Side-chain variants of a minibinder against a DUF4180 domain-containing protein

The target was a DUF4180 domain-containing protein from Actinomycetes.

Target sequence: MTVQTVNETVVLHLPADGAPIGSGQDALDLVGEAWASGAELVAVPASRLTPAFFDLRSGHAGEFVQKLVNYRMRLAVLGDISAYVAASEALGAFVAESNRGAHVWFLDGPEDLAGRLAMVV

Starting sequence of the 71-residue minibinder: SRRARIIRRFLEEARRRYPPGSPELEALEILGALNAEGRPSPENARRFTELILERPPEVRELVEIFERALA

Backbone model:
């Protein structure tokens, strides 16, 4: 894991390689790592998330996001999820709604995250 | 040390989020003291147990997050 300040936001970046994650306990472990490093946003490569995370009926995405929100930890999922979105209108709606907010973003890559964090609100 | 740095960062974050005297901050301060000691005192161990048993599930969850970060 690496810590980077991006436009005055401290971001904890997970590596693309590693065990699949997506459970509520994984979210709590990320809160712990973020607090230990002073991060306020966690950037997770889409390749690290299980297919169950992207199946909204599994409850995994809901629980994962709920745990992060409870501890005021923002989330950016980075990478190409177009195949999942093409297969599920519910996921597409969830992604669009999340991206309209400031807490959970689904973005193509780190440059898109930097652009979002550069916006003055 | 690594443990000391993690304890300090957790207490800094907890102090930003929770008011003085809150159950969350009390639990983390006691747990930090227990983890800084090589052999925790029986009184501090008992006090921690009582705080956990009397606290809502959210405090227990926060304590687990802290302990796992120290592991």
């Amino acid at each position: 894991m690496t810590v980077q300040t991006v436009n005055e936001t401290v971001v904890l970046h997970l590596p693309a390689d590693g065990a699949p994650i997506g459970s509520g306990q994984d979210a709590l472990d990320l809160v712990g790592e973020a607090w230990a490093s002073g991060a306020e946003l966690v950037a997770v490569p889409a390749s690290r998330l299980t297919p169950a995370f992207f199946d909204l009926r599994s409850g995994h995405a809901g629980e994962f996001v709920q745990k992060l929100v409870n501890y005021r930890m923002r989330l950016a999922v980075l990478g190409d999820i177009s195949a999942y979105v093409a297969a599920s209108e519910a996921l597409g709606a969830f992604v669009a709604e999340s991206n309209r907010g400031a807490h959970v973003w689904f973005l193509d890559g780190p440059e898109d995250l930097a652009g979002r964090l550069a916006m003055v609100v | 040390s690594r443990r000391a740095r993690i304890i300090r960062r957790f207490l800094e974050e907890a102090r930003r989020r929770y008011p003085p005297g809150s159950p969350e901050l009390e639990a983390l301060e006691i747990l930090g003291a227990l983890n800084a000691e090589g052999r925790p005192s029986p009184e501090n161990a008992r006090r921690f147990t009582e705080l956990i048993l009397e606290r809502p599930p959210e405090v227990r969850e926060l304590v687990e997050i802290f302990e796992r970060a120290l592991a």

Each effect described here rests on a computed score for a predicted interface, so neither the structures nor the outcomes were measured.

1. R55A outperformed the starting design in silico by a wide margin. Binder position 55 lay in a loop, and neither arginine nor alanine made a lasting contact with the target there, so the contacts did not explain the gain. The variant became the parent for the next round.

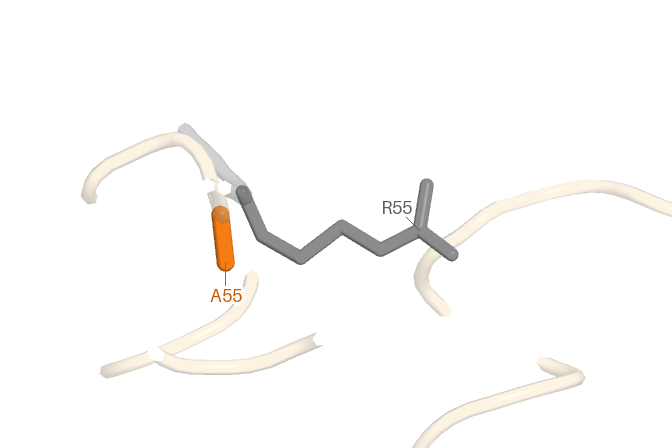
R55A, with no target residue near enough to draw; in the close-ups the old side chain is gray, the new one orange and target residues blue. These views use one predicted model apiece and draw its polar contacts as dashes; the discussion ignores those that don't recur across predictions.

2. With I65S, computed binding went down sharply. In the parent, Ile65 of binder helix 4 rested against Leu28 and Tyr71 of the target, whereas the serine variant could not be placed on the target reliably. A small hydroxyl side chain was probably a poor substitute for a branched hydrocarbon on this hydrophobic patch. Ile65 was kept.

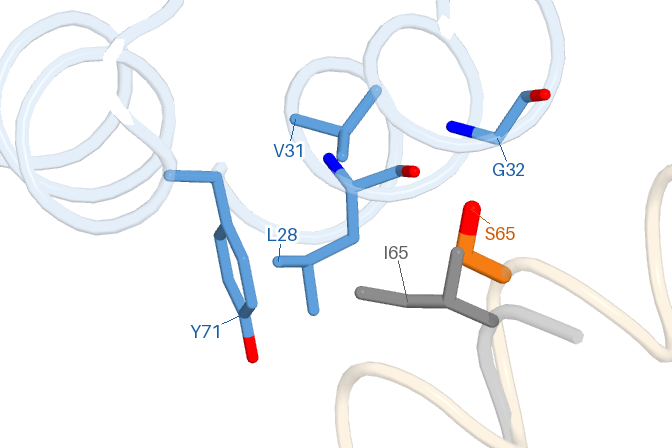
I65S, laid onto the parent's pose, with target Leu28, Val31, Gly32 and Tyr71.

3. R9Q was inferior to the parent by the score. Arg9, in binder helix 1, had lain against target Ala36 and Ser37 and formed a hydrogen bond to the Ala36 backbone. Glutamine kept only the packing against Ala36, which suggested that the longer arginine was better able to reach the target's main chain. The change was dropped.

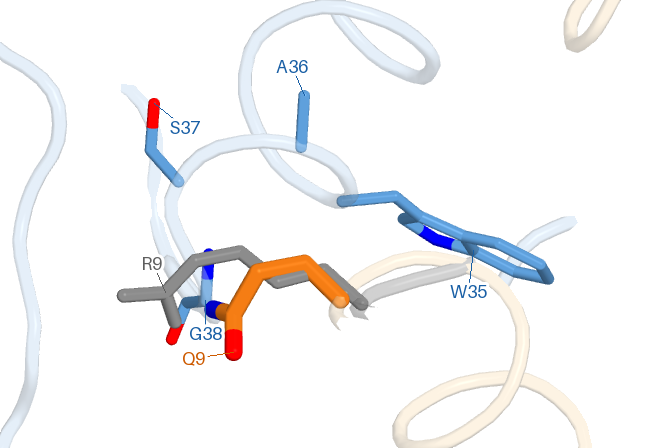
R9Q beside target Trp35, Ala36, Ser37 and Gly38.

4. The combination R9H/E61H/A69S was expected to reduce affinity greatly. Binder His9 met target Trp35 in place of Ala36 and Ser37. In helix 4, binder Glu61 had contacted target Leu28 and Tyr71, with a hydrogen bond to Tyr71 and a salt bridge to Lys67, but histidine only grazed Tyr71. Binder Ser69 settled against target Gly32, while binder Phe10 lost Gly32 and Ala36. The missing polar bonds were a plausible cause, although this round could not separate the three changes. The parent was retained.

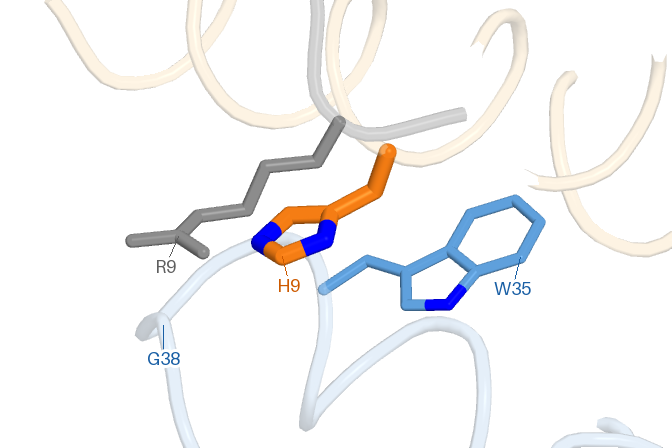
R9H, with the old binder laid onto the new pose, near target Trp35 and Gly38.

5. A69S alone left computed binding about where it was. Ala69 of binder helix 4 had only brushed target Gly32, and serine made similarly faint contact with Gly32 and Glu33. Since the added hydroxyl was tolerated, the loss in round 4 more likely came from one or both histidines. The parent kept Ala69.

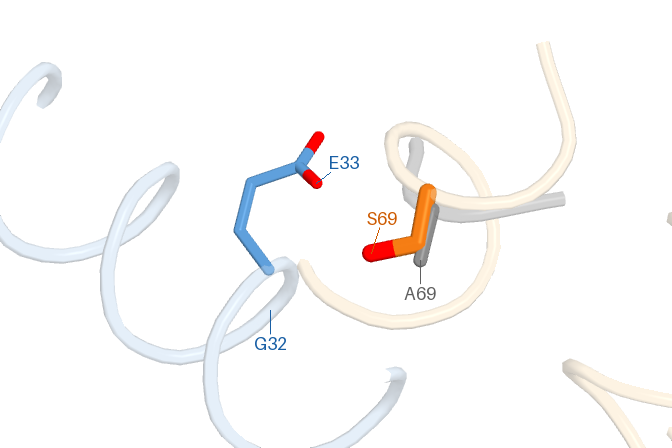
A69S next to target Gly32 and Glu33.

6. R5Y/R17P/R68K was superior to the parent by the score, and the binder shifted on the target. In helix 1, Tyr5 lay against target Gly38, whereas Arg5 had bonded to the Ala36 backbone. In a binder loop, Pro17 gave up the arginine's contacts with target Trp35, Asn70, Tyr71 and Arg72. In helix 4, Lys68 contacted target Gly32 and paired with Glu33, replacing a salt bridge to Asp29. Elsewhere, binder Arg2 gained a hydrogen bond to the target's Ala36 backbone, binder Arg9 moved from Ala36 to Trp35 and the Tyr71 backbone, and binder Phe10 left Gly32 and Ala36. No single change could be credited from this round, and all three passed into the new parent.

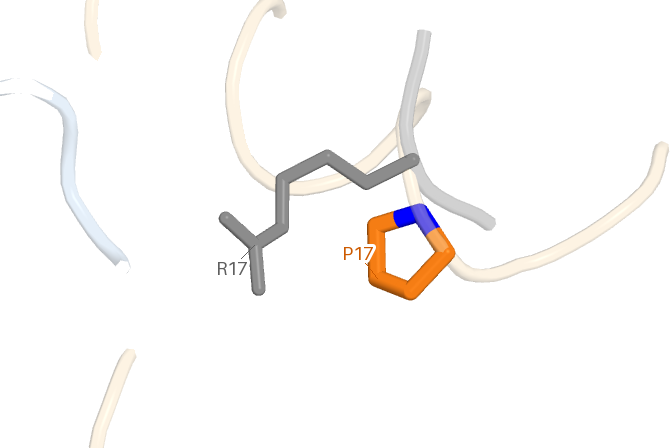
R17P, with the old binder laid onto the new pose and no target residue close enough to draw.

7. The reversion P17R underperformed the new parent heavily in silico. Unlike proline, the restored loop arginine reached the target, bonding to the Asn70 backbone and lying against Tyr71 and Arg72, but this brought two positive charges together. The pose shifted again, and binder Arg2, Tyr5 and Arg9 lost their respective contacts with target Ala36, Gly38 and Trp35. Proline may have helped by removing the repulsion from Arg72 or by stiffening the loop. It was retained, an example of a residue that mattered without steadily touching the target.

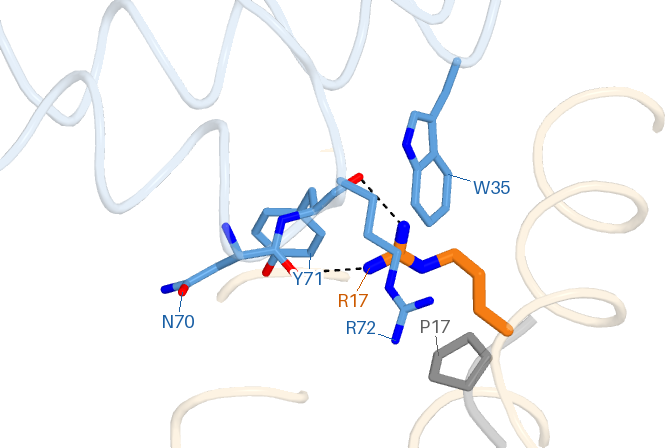
P17R, with the old binder laid onto the new pose, among target Trp35, Asn70, Tyr71 and Arg72.

8. Computed binding went down with E61D. Aspartate at this helix 4 position preserved the salt bridge to target Lys67 and the contact with Leu28, but lost the packing against Lys67 and Tyr71 and the hydrogen bond to Tyr71. Binder Tyr5 also parted from target Gly38. The charge was unchanged, so the extra methylene of glutamate appeared necessary to engage the lysine and the tyrosine at once. Glu61 stayed.

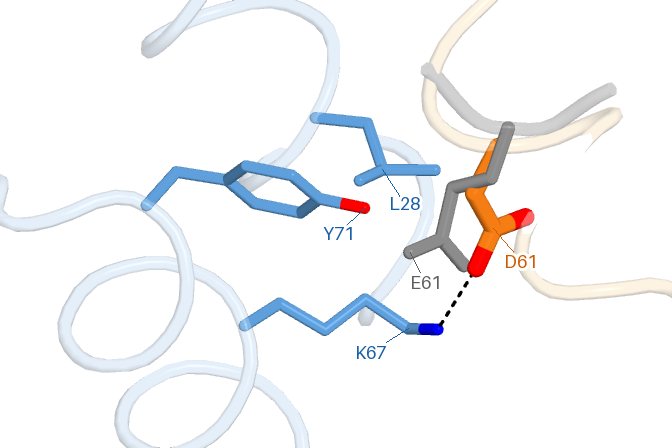
E61D with target Leu28, Lys67 and Tyr71.

9. I6L/E13L/E64N proved far inferior by the score. In the parent's helix 1, Ile6 touched target Ala36, while Glu13 lay along target Trp35 and Tyr71 and formed a salt bridge with Arg72. Binder Glu64, in helix 4, bonded to target Gln25 but sat near the similarly charged Asp29. The variant had no dependable pose from which to read new contacts. Loss of the Arg72 pairing was one possible cause, though none of the changes was isolated, and all were discarded.

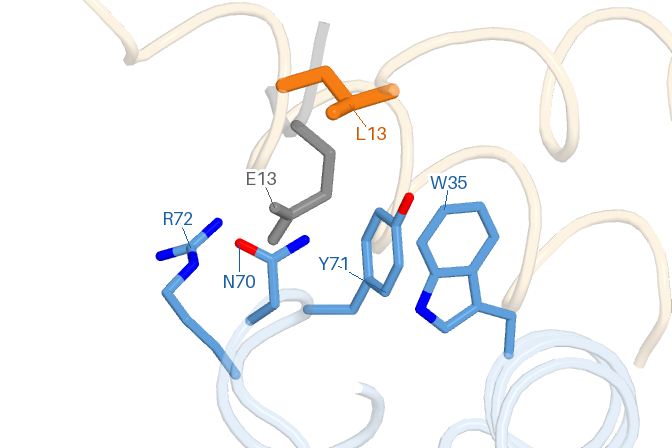
E13L, laid onto the parent's pose, with target Trp35, Asn70, Tyr71 and Arg72.

10. The reversion K68R performed on a par with the parent in silico. Lysine in binder helix 4 had formed a salt bridge with target Glu33, and arginine bridged to both Asp29 and Glu33 while staying against Gly32. Either long, positive side chain seemed to suit this acidic stretch, and the additional pairing brought no evident gain. R68K was therefore unlikely to have driven the improvement in round 6. Lys68 remained in the parent.

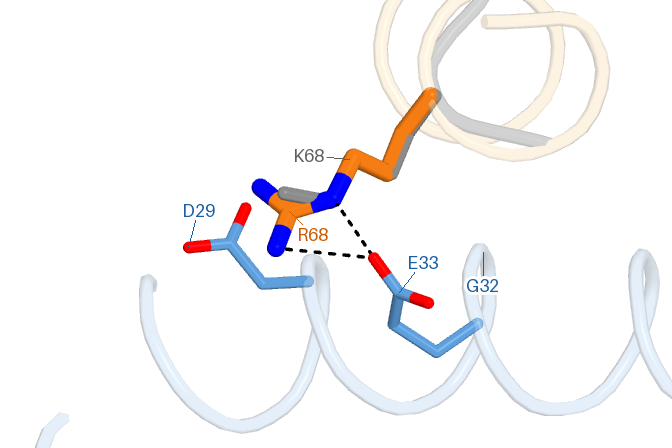
K68R facing target Asp29, Gly32 and Glu33.

11. R9E was expected to reduce affinity substantially. In the parent, Arg9 of helix 1 leaned on target Trp35 and bonded to the Tyr71 backbone, despite the nearby positive charge of Arg72. Glutamate might have seemed a better partner for Arg72, yet it held no stable target contact. Binder Arg2 also rearranged, and binder Tyr5 and Glu13 lost target Gly38 and Trp35, respectively. As with glutamine, the result suggested a need for arginine's reach and hydrogen-bond donors, and Arg9 was kept.

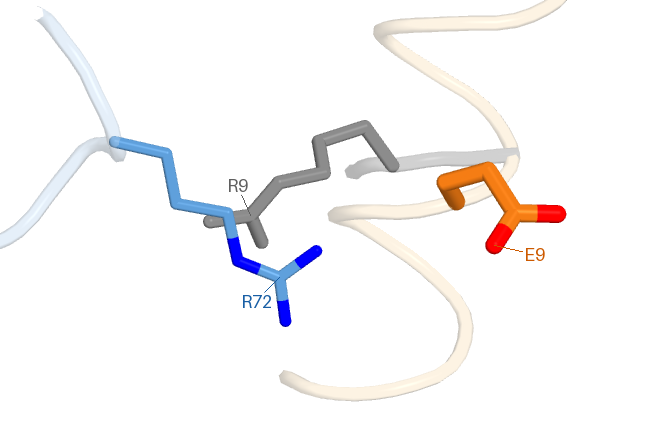
R9E, with the old binder laid onto the new pose, near target Arg72.

12. I6F underperformed the parent in silico. Isoleucine in binder helix 1 had touched target Ala36, and phenylalanine reached Trp35 as well. Binder Tyr5 and Lys68 also gained contacts, but binder Arg2 and Arg9 lost their hydrogen bonds to the target backbone at Ala36 and Tyr71. The bulkier ring may have displaced helix 1 enough to cost more than the new packing returned. The change was not adopted.

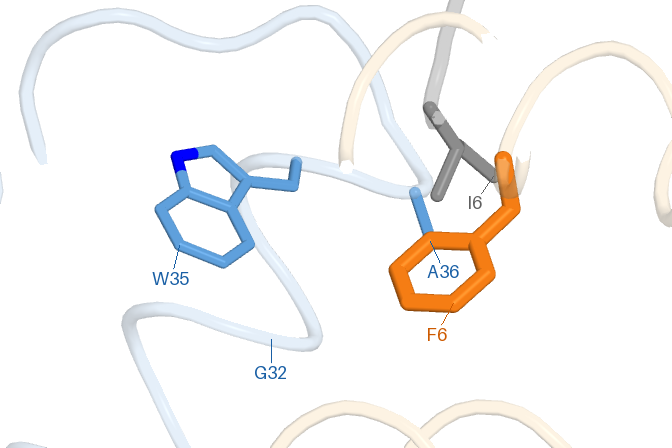
I6F against target Gly32, Trp35 and Ala36.

13. E61G sent computed binding steeply down. Glycine removed the binder side chain that had engaged target Leu28, Lys67 and Tyr71, and the placement of the variant became uncertain. The loss exceeded that with aspartate, consistent with giving up the salt bridge as well as the tyrosine contacts. Glycine's flexibility may also have weakened helix 4. The parent was unchanged.

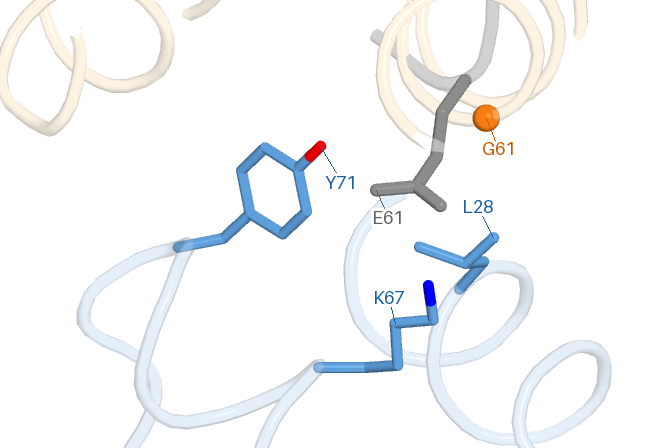
E61G beside target Leu28, Lys67 and Tyr71.

14. By the score, L62V was markedly inferior to the parent. Leu62 of binder helix 4 had nestled against target Trp35 and Tyr71, and no trustworthy arrangement emerged with valine. Although also hydrophobic, valine is shorter and branches nearer the backbone, so it probably reached the two rings less well and suited the helix less. Leu62 was retained.

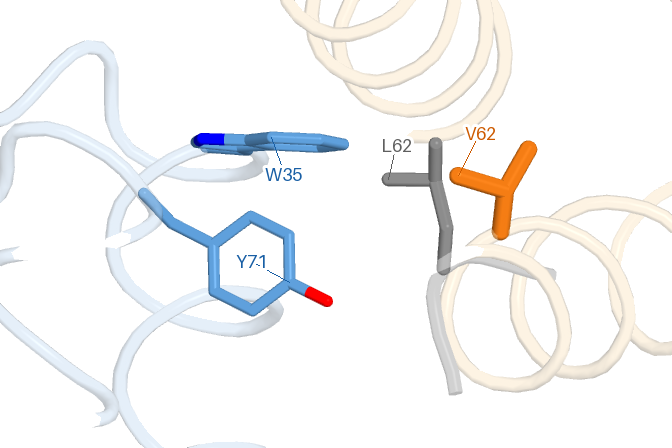
L62V, laid onto the parent's pose, with target Trp35 and Tyr71.

15. K68M was expected to reduce affinity by a large amount. The helix 4 lysine had lain over target Gly32 and paired with Glu33, whereas the methionine variant lacked a well-defined binding mode. Methionine has a similar length but no charge. Taken with the tolerance of arginine, this pointed to positive charge as the requirement at binder position 68, and the lysine stayed.

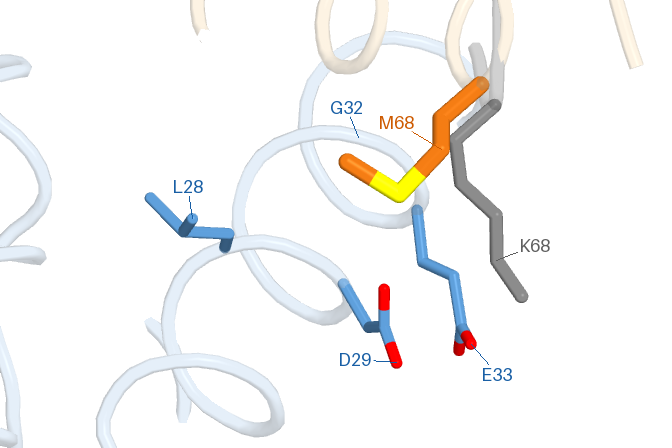
K68M, laid onto the parent's pose, with target Leu28, Asp29, Gly32 and Glu33.

16. E61I/K68Y/A69N underperformed severely in silico. All three changes fell in binder helix 4, and the resulting complex was too uncertain to interpret. They removed the charges that had paired with target Lys67 and Glu33, and put a larger, polar residue where binder Ala69 had fitted against target Gly32 and Trp35. Earlier single changes made the lost charges likely contributors, but the effect of the asparagine could not be distinguished. None was carried forward.

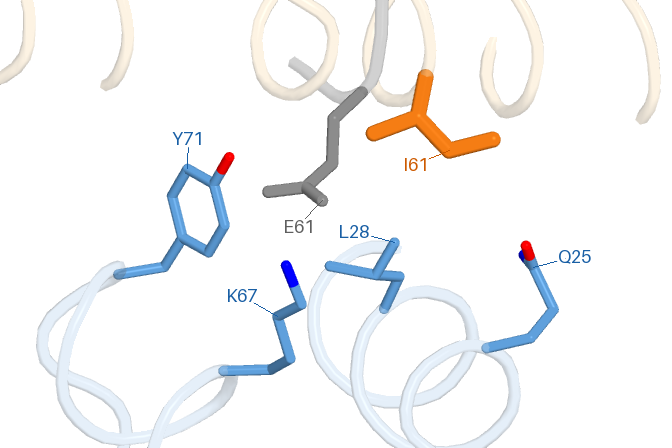
E61I, laid onto the parent's pose, with target Gln25, Leu28, Lys67 and Tyr71.

17. With E13K, computed binding went far down. Glu13 of binder helix 1 had contacted target Trp35 and Tyr71 and formed a salt bridge with Arg72, and the lysine variant could not be positioned with any certainty. Reversing the charge presumably turned attraction to Arg72 into repulsion, in keeping with round 9, where the acid was also removed. The parent was kept.

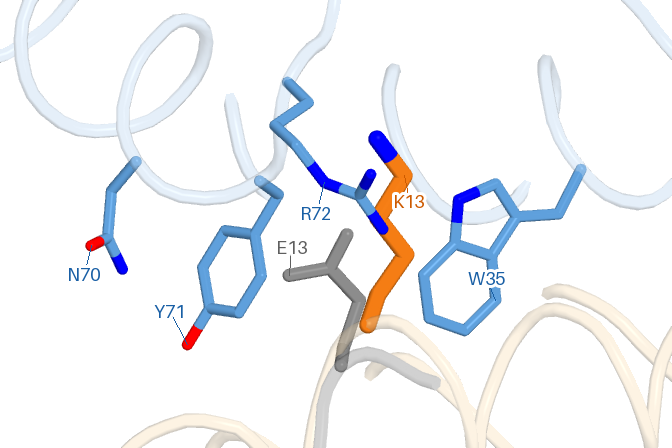
E13K, laid onto the parent's pose, with target Trp35, Asn70, Tyr71 and Arg72.

The best design overall was the variant from round 6, which carried R5Y/R17P/R55A/R68K relative to the start. It far outperformed the starting design in silico, and its interface was predicted with confidence.

Final sequence: SRRAYIIRRFLEEARRPYPPGSPELEALEILGALNAEGRPSPENARRFTELILEAPPEVRELVEIFEKALA

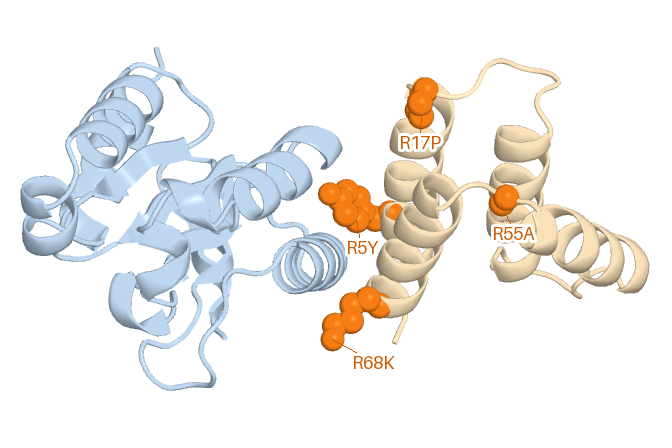
The whole final complex, with the target pale blue, the binder pale orange and the side chains that differ from the start as orange spheres.

Taken together, the predictions favored a binder whose helices 1 and 4 covered the target's Leu28, Val31, Trp35 and Tyr71 and matched the charges around them. At the center, they favored the aliphatic side chains of binder Leu62 and Ile65. Around these, they favored glutamate at binder position 61, long enough to reach both target Lys67 and Tyr71, glutamate at 13 opposite target Arg72, and lysine or arginine at 68 beside target Asp29 and Glu33. Arginine was preferred at binder position 9, where it bonded to the target backbone, and isoleucine at 6, while alanine and serine did about equally well at 69 when compared. In the binder's loops, Pro17 and Ala55 were each strongly preferred to arginine, although neither held a lasting target contact.

The predictions disfavored shorter side chains at binder positions 61, 62 and 65, removal or reversal of the charges at 9, 13, 61 and 68, a bulky phenylalanine at 6, and an arginine at 17 next to target Arg72.